# Fitting a minibinder to Cfp30B, substitution by substitution

A binder must cover greasy side chains without stranding the polar groups among them. The 27 kDa antigen Cfp30B from Mycobacterium posed this problem on a surface of strands and loops, where aromatic and aliphatic residues lay beside charged ones. All effects on binding described here, like the structures behind them, were computed by a predictive model and not measured in a laboratory.

Target sequence: MIGEAGSPVWHQLTTRDYRSVIDFYRQVFGWRTEQISDTDEFCYTTAWFDDQQLLGVMDGSSCLPEGVPSNWTIFFGAEDVDETLRVICDNGGSVVRAAENTPYGRLAAAADPMGVVFNLSSLQA

Starting binder, 85 residues: QKKWKTKVFKYDDDNSFLALVYNDEDEDEPEFPNIYAEFDKKTGINLFFLSKPYKVDPNFDFDKFEEAAKDKKKLKEFLEKNLKQ

The predicted pose of the binder on its target:
């Protein structure tokens, strides 16, 4: 994925039906998948499109809160995550999870004015 | 043929976790990590990072890594200090 500000840089499905949903998308779109982790504690599969991984599927059966359905979310790239969060708030959005440095970048979660959650990721070179 | 391993570290009475996926088949040049995932069970919101596998410093000490992982903040500081991505 090209890492421009405002573009989607990752897509994630968090699901209570991990194996069956992967089979569904493989049948519907012919995804070429790679199982990254397959343990009782963490299951994650990615899909390859040519030489790029563009999305992942995470087993959320033990971690999705009650009442939260399985869902897709998008990670948008930001040149300055903190400034982007300020702009989000100025435009009626909100911070859902405060920005945090990780070894791989600065990440945050936000919501638009309608409450739809999305993620921010600092751009990688 | 490549074997990926997963370590999951749980925090806040299991309301939060951090998952790392890595390969340590070559002890001199382990690949670590290719996934960094942190999930907050109270909100269902995760911080997630996927990278290409990279090799760590040959002096990377997995015992010190596991000791640091007892505290989420210390683990993140340890990874930041010891990874060269």
């Amino acid at each position: 994925m090209i890492g421009e500000a405002g573009s989607p840089v990752w897509h994630q499905l968090t699901t209570r039906d991990y194996r069956s949903v992967i089979d569904f998308y493989r049948q519907v779109f012919g995804w070429r998948t790679e199982q990254i982790s397959d343990t009782d504690e963490f299951c994650y599969t990615t899909a390859w499109f040519d030489d790029q991984q563009l999305l992942g599927v995470m087993d959320g059966s033990s971690c999705l809160p009650e009442g939260v359905p399985s869902n897709w979310t998008i990670f948008f790239g930001a040149e300055d995550v903190d400034e982007t969060l300020r702009v989000i708030c100025d435009n009626g959005g909100s911070v859902v999870r405060a920005a945090e440095n990780t070894p791989y970048g600065r990440l945050a979660a936000a919501a638009d004015p309608m409450g739809v959650v999305f993620n921010l990721s600092s751009l990688q070179a | 043929q490549k074997k990926w391993k997963t370590k999951v570290f749980k925090y806040d009475d299991d309301n939060s976790f951090l998952a790392l996926v890595y390969n340590d088949e070559d002890e001199d040049e382990p690949e670590f990590p290719n996934i960094y995932a942190e999930f907050d069970k109270k909100t269902g919101i995760n911080l997630f990072f996927l990278s290409k596998p990279y090799k760590v410093d040959p002096n990377f000490d997995f015992d010190k890594f596991e000791e640091a992982a007892k505290d989420k903040k210390k683990l993140k500081e340890f990874l930041e200090k010891n990874l060269k991505q």

Each round altered the parent sequence, meaning the best binder found up to that point.

## Round 1: N to P at position 46

Of the parent sequence and the variant with N to P at position 46, neither was the better predicted binder. In this binder loop, asparagine had only grazed target Q12, F75 and N119, and proline grazed T14 and N119. There was apparently little to lose, and the parent stayed.

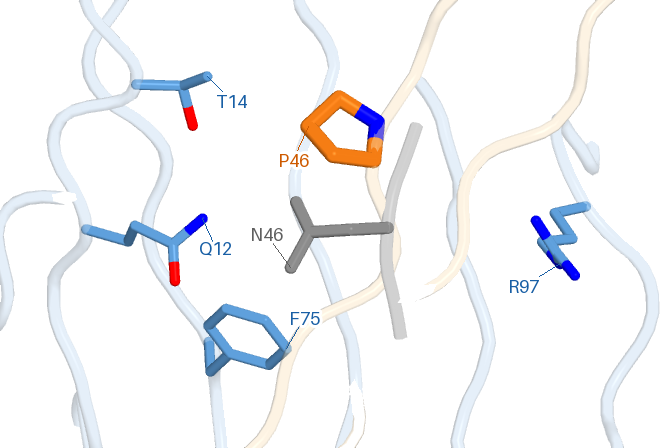
N to P at position 46 near target Q12, T14 and F75, with the old side chain gray, the new one orange and target residues blue. In every panel, a dashed line is a polar contact in that particular model; the text counts only contacts that most of the models share.

## Round 2: I to V at position 45, F to M at position 49, L to Y at position 83

Predicted binding improved with I to V at position 45, F to M at position 49 and L to Y at position 83. Valine kept the loop against target V96 and V117. On the fourth strand, flexible methionine met target L107, whereas phenylalanine had touched Y104 and Q124. On the second helix, tyrosine retained leucine's contact with target P103, adding T102 and a backbone hydrogen bond to N101. All three were carried forward, their separate contributions unknown.

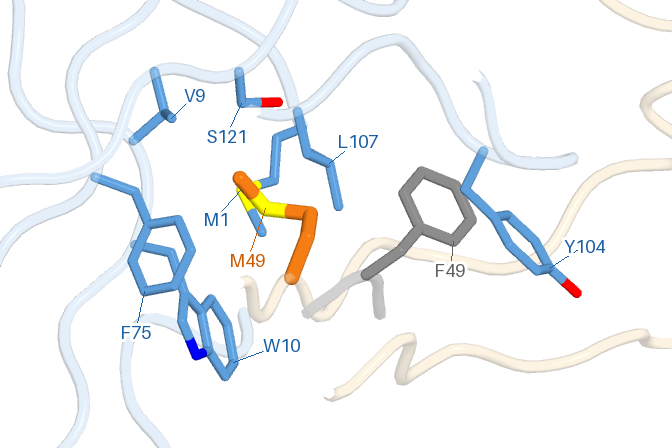
F to M at position 49, with target W10, Y104 and L107.

## Round 3: P to M at position 33, K to E at position 42, K to F at position 76

The variant with P to M at position 33, K to E at position 42 and K to F at position 76 was a stronger predicted binder than its parent. The pose shifted. Loop residue 33 went from brushing target Y104 to resting on I36, while residue 42, previously without steady contact, just reached target P65 and V68. On the helix, lysine had touched target E100 but lay near the like charge of R97; phenylalanine instead covered T102 and P103. Added nonpolar contact and reduced repulsion may both have helped. The trio was kept.

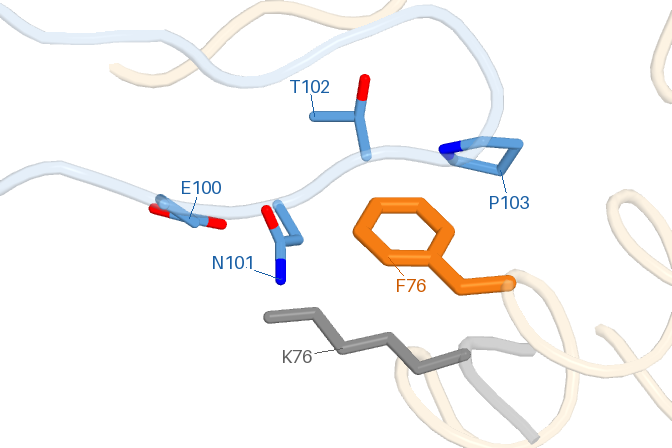
K to F at position 76 beside target E100, T102 and P103, with the old binder laid onto the new pose.

## Round 4: W to F at position 4, F to Y at position 39

Between the variant with W to F at position 4 and F to Y at position 39 and its parent, the better predicted binder was the parent. Phenylalanine still met target I36 but lacked the ring NH with which tryptophan could hydrogen-bond to E34. Tyrosine, on the third strand, added target M58 to the existing C63 contact. The lost bond or a poorly accommodated hydroxyl could have been responsible.

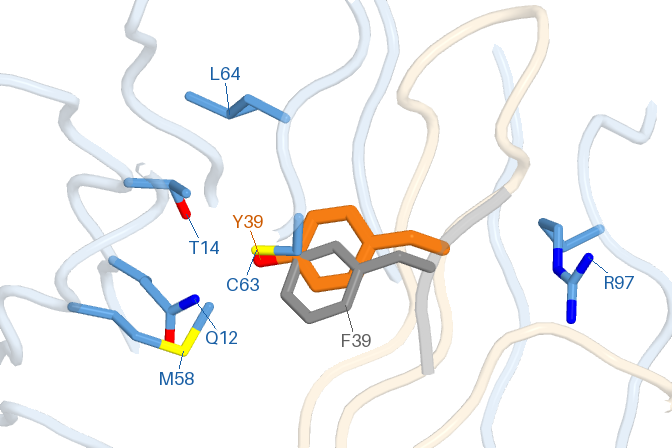
F to Y at position 39, with target M58, C63 and L64.

## Round 5: G to Y at position 44

With G to Y at position 44, predicted binding worsened sharply. The loop glycine had lain at the edge of target P65, and the variant could not be placed reliably on the target. A large ring may not have fitted, or the loop may have needed backbone angles that favor glycine.

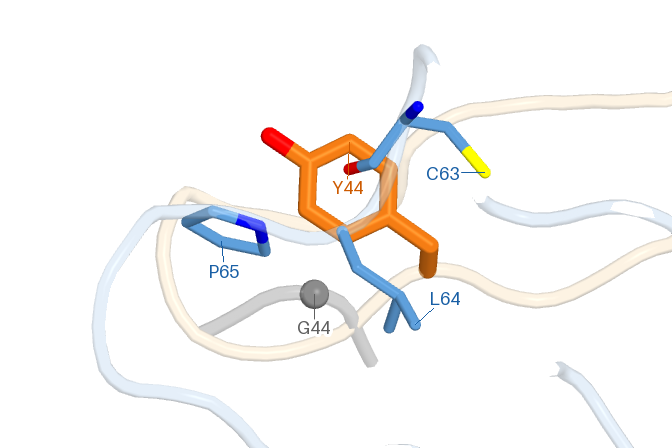
G to Y at position 44 near target C63, L64 and P65, with the variant laid onto the earlier design's pose.

## Round 6: W to F at position 4, V to N at position 45

Set against the parent sequence, the variant with W to F at position 4 and V to N at position 45 was a roughly equivalent predicted binder. Residue 4 lost its bond to target E34 and now only skimmed I36. Asparagine exchanged valine's nonpolar contact with target V96 for hydrogen bonds to R97 and N119. Gains may have offset losses, and neither substitution was retained.

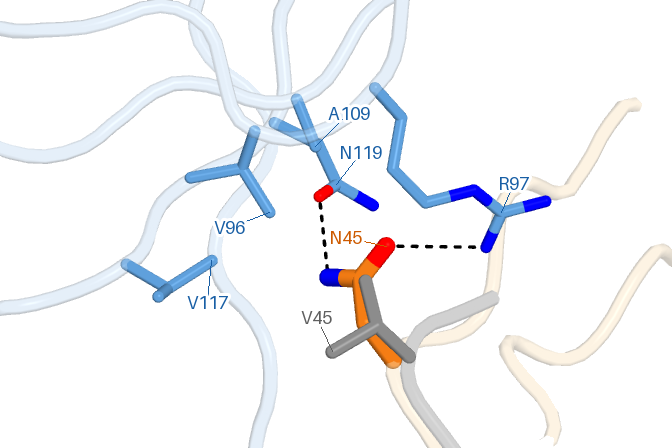
V to N at position 45, with target V96, R97 and N119.

## Round 7: V to R at position 8

Of the parent sequence and the variant with V to R at position 8, the parent was predicted to bind better. Arginine preserved this first-strand contact with target E41 and added hydrogen bonds to the E41 backbone and to S62. However, binder W4 and V21 both left target I36, suggesting that the new bonds came at the expense of packing elsewhere.

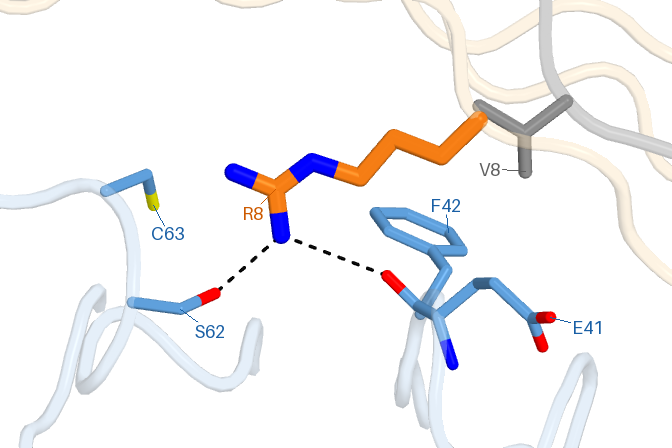
V to R at position 8, with target E41, F42 and S62.

## Round 8: V to T at position 45

Computed binding worsened with V to T at position 45. Threonine, similar in shape to valine, still touched target V96 and also reached V117. Its hydroxyl probably sat poorly among these nonpolar groups, lacking the compensating hydrogen bonds that asparagine had made.

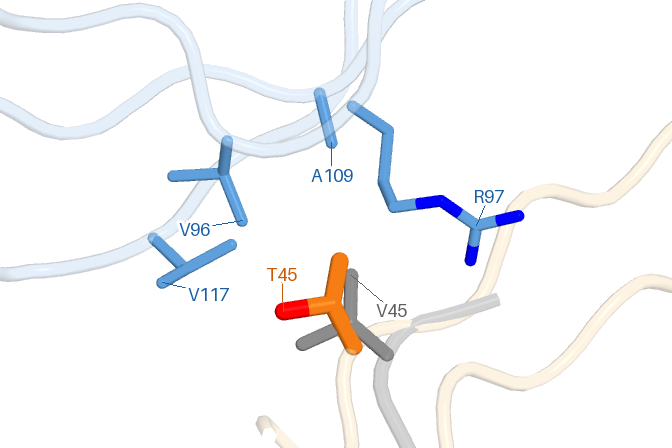
V to T at position 45, with target V96, R97 and V117.

## Round 9: V to T at position 8, D to Y at position 40, L to I at position 47

The variant with V to T at position 8, D to Y at position 40 and L to I at position 47 was a weaker predicted binder than its parent. Threonine stayed against target E41, and loop residue 40 went from skirting target P65 to leaning on R97. On the fourth strand, isoleucine kept target R97 and L107 but traded A108 for A109. These modest changes did not explain the decline.

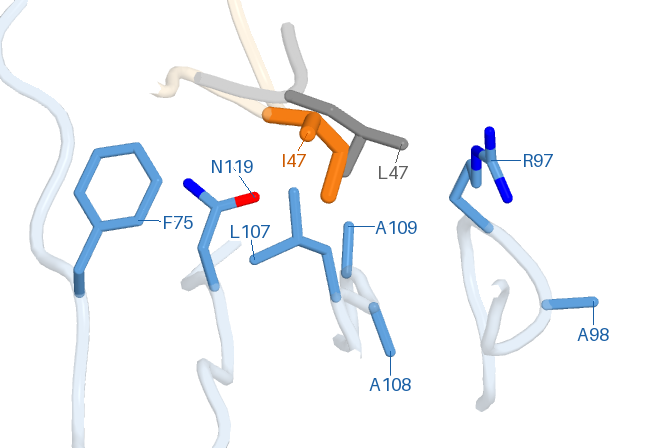
L to I at position 47, with target R97, L107, A108 and A109.

## Round 10: N to V at position 46

Between the variant with N to V at position 46 and its parent, the model favored neither. Both residues bonded to target N119 through the backbone, and valine added contact with R97. Together with the proline result, this suggested a tolerant position. The parent was retained.

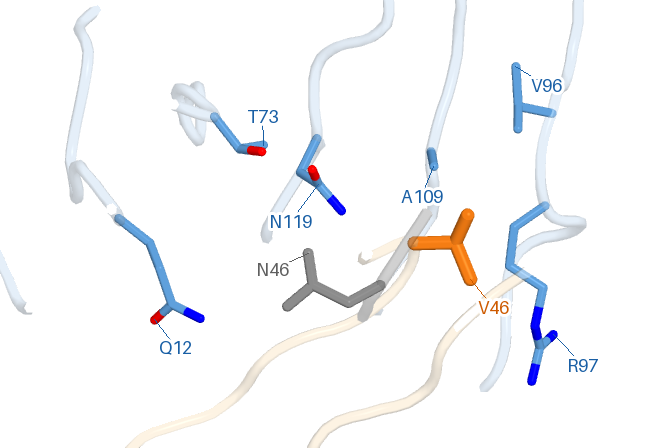
N to V at position 46, with target R97 and N119.

## Round 11: E to T at position 38

With E to T at position 38, predicted binding improved. The third-strand glutamate had formed a salt bridge with target R97 but sat close to the equally negative E100. Neutral threonine hydrogen-bonded to R97 without that repulsion, which plausibly outweighed the lost salt bridge. It joined the parent sequence.

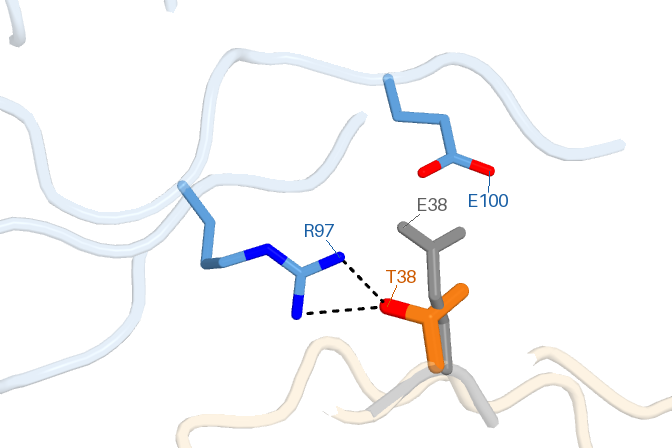
E to T at position 38, with target R97 and E100.

## Round 12: F to Q at position 48, L to F at position 50, E to D at position 80

The variant with F to Q at position 48, L to F at position 50 and E to D at position 80 was a far weaker predicted binder than its parent. On the fourth strand, F48 had nestled among target M1, W10, Q12, Y44, M58 and F75; glutamine scarcely reached F75. Residue 50 lost target W10, while helix residue 80 kept P103. Uncovering this largely hydrophobic patch was the likeliest cause, though no substitution was tested alone.

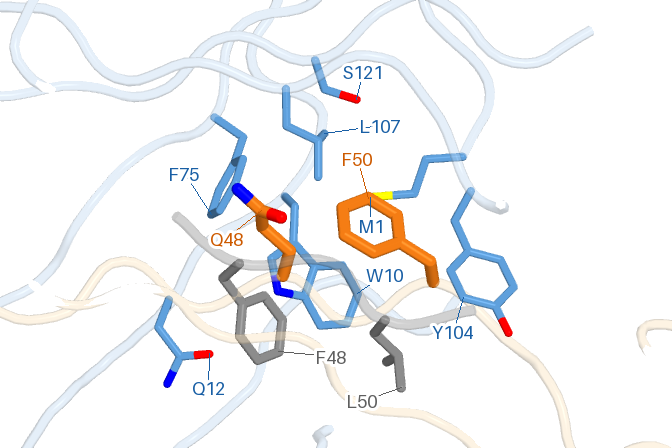
F to Q at position 48 and L to F at position 50, with target W10, Q12 and F75.

## Round 13: F to M at position 17, Y to V at position 36

Of the parent sequence and the variant with F to M at position 17 and Y to V at position 36, the better predicted binder was the variant. Methionine maintained the second strand's contact with target F42. Valine gave up tyrosine's hydrogen bond to target E100 but lay against T102 and Y104. Binder T38 now bonded to target E100, and binder Y83 to target Q124, so the smaller residue may have let its neighbors settle. Both substitutions were kept.

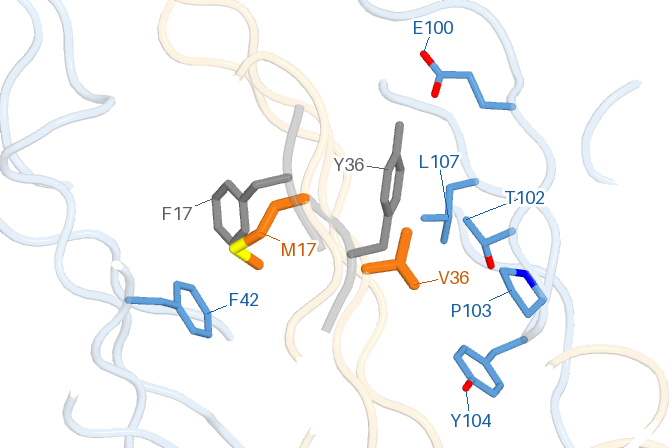
Y to V at position 36 and F to M at position 17, with target F42, E100, T102 and Y104.

## Round 14: L to I at position 47, K to I at position 52, E to D at position 80

Modelled binding worsened greatly with L to I at position 47, K to I at position 52 and E to D at position 80. The loop lysine had touched target I2 and Q124 and hydrogen-bonded to the A125 backbone; isoleucine made no lasting contact. Residue 47 lost target E100, and the shorter aspartate hardly reached P103. The pose shifted, pulling binder V36 from target T102 and Y104. Blame could not be assigned to one substitution.

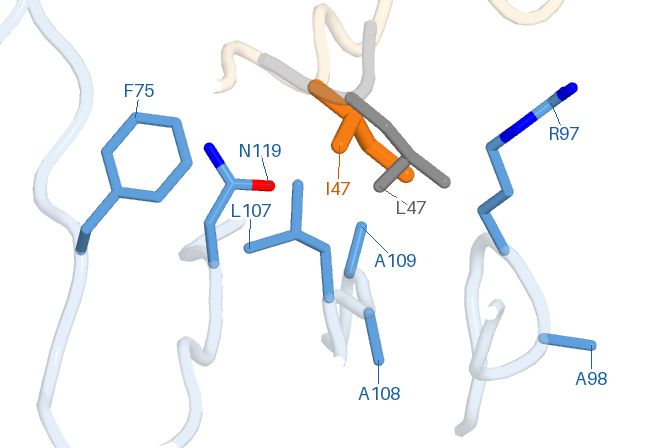
L to I at position 47, with target R97, L107 and A109.

## Round 15: E to M at position 42, S to Q at position 51

Against the parent sequence, the variant with E to M at position 42 and S to Q at position 51 was a much weaker predicted binder. Residue 42 remained peripheral, brushing target V68 instead of P65. Glutamine added a hydrogen bond to the loop's contact with target Y104, but the pose moved, separating binder V36 from target T102 and breaking binder T38's bond to target E100. The longer side chain at position 51 may have crowded the interface.

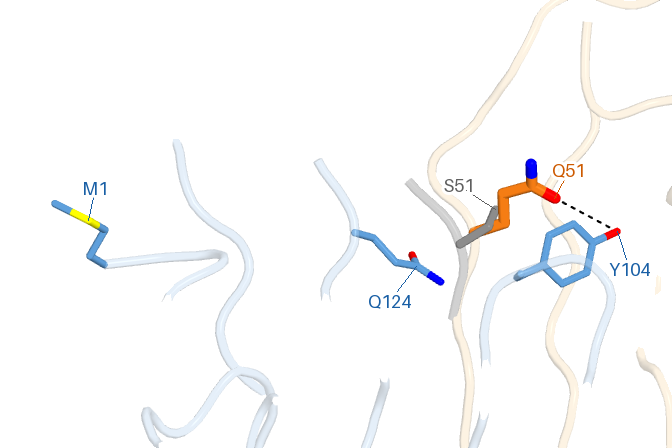
S to Q at position 51, with target M1, Y104 and Q124.

## Round 16: N to Y at position 34, Y to R at position 83

Between the variant with N to Y at position 34 and Y to R at position 83 and its parent, the parent was by far the better predicted binder. Both new residues still touched target Y104, but loop residue 34 lost its hydrogen bond to it, while arginine bonded to Y104 in place of Q124. Binder V36 also lost target Y104, suggesting a disturbed fit around that ring.

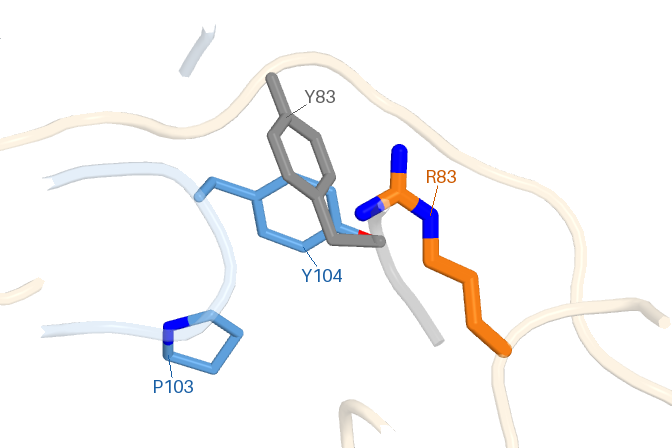
Y to R at position 83 beside target P103 and Y104, with the old binder laid onto the new pose.

## The resulting design

The best design came from round 13 and included the substitutions of rounds 2, 3 and 11. It was predicted to bind far better than the starting sequence, with a confidently modelled interface.

Final binder: QKKWKTKVFKYDDDNSMLALVYNDEDEDEPEFMNIVATFDKETGVNLFMLSKPYKVDPNFDFDKFEEAAKDKKKLFEFLEKNYKQ

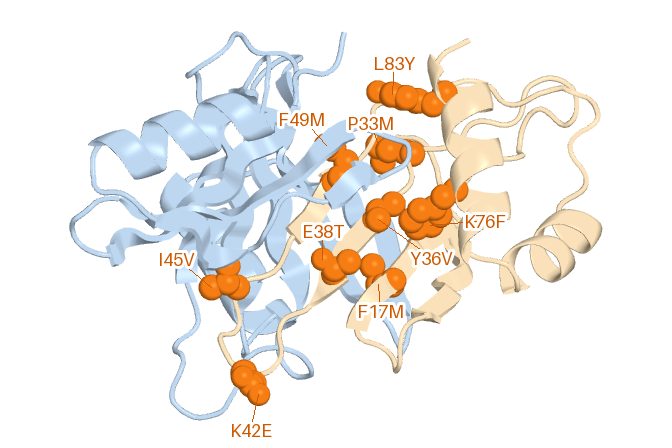
The final complex, with the target pale blue, the binder pale orange and side chains that differ from the start as orange spheres.

## What the target asked of a binder

The predictions favored a nonpolar fourth strand: binder L47 against target L107, A108 and A109, aromatic F48 against Y44, M58 and F75, M49 against Y104 and L107, and L50 against W10. Binder M17, A19 and I35 covered target F42, while binder W4, V21 and M33 covered target I36. On the helix, aromatic F76 and Y83 met target P103 and Y104, with compact binder V36 also against Y104. Much of this evidence came from grouped substitutions or retained contacts, so it supported the arrangement more firmly than any single residue.

Among polar contacts, the predictions favored neutral threonine at position 38, able to bond to both target R97 and E100. The best design also kept hydrogen bonds from binder N34 to target Y104 and from binder K52 to the target A125 backbone. Position 46 was permissive.

The predictions disfavored tyrosine in place of glycine at position 44, arginine at position 8 and threonine at position 45. Less certainly, they argued against a polar residue at position 48 and larger residues at positions 34 and 51. An extra hydrogen bond was no assurance of better predicted binding when the surrounding packing was lost.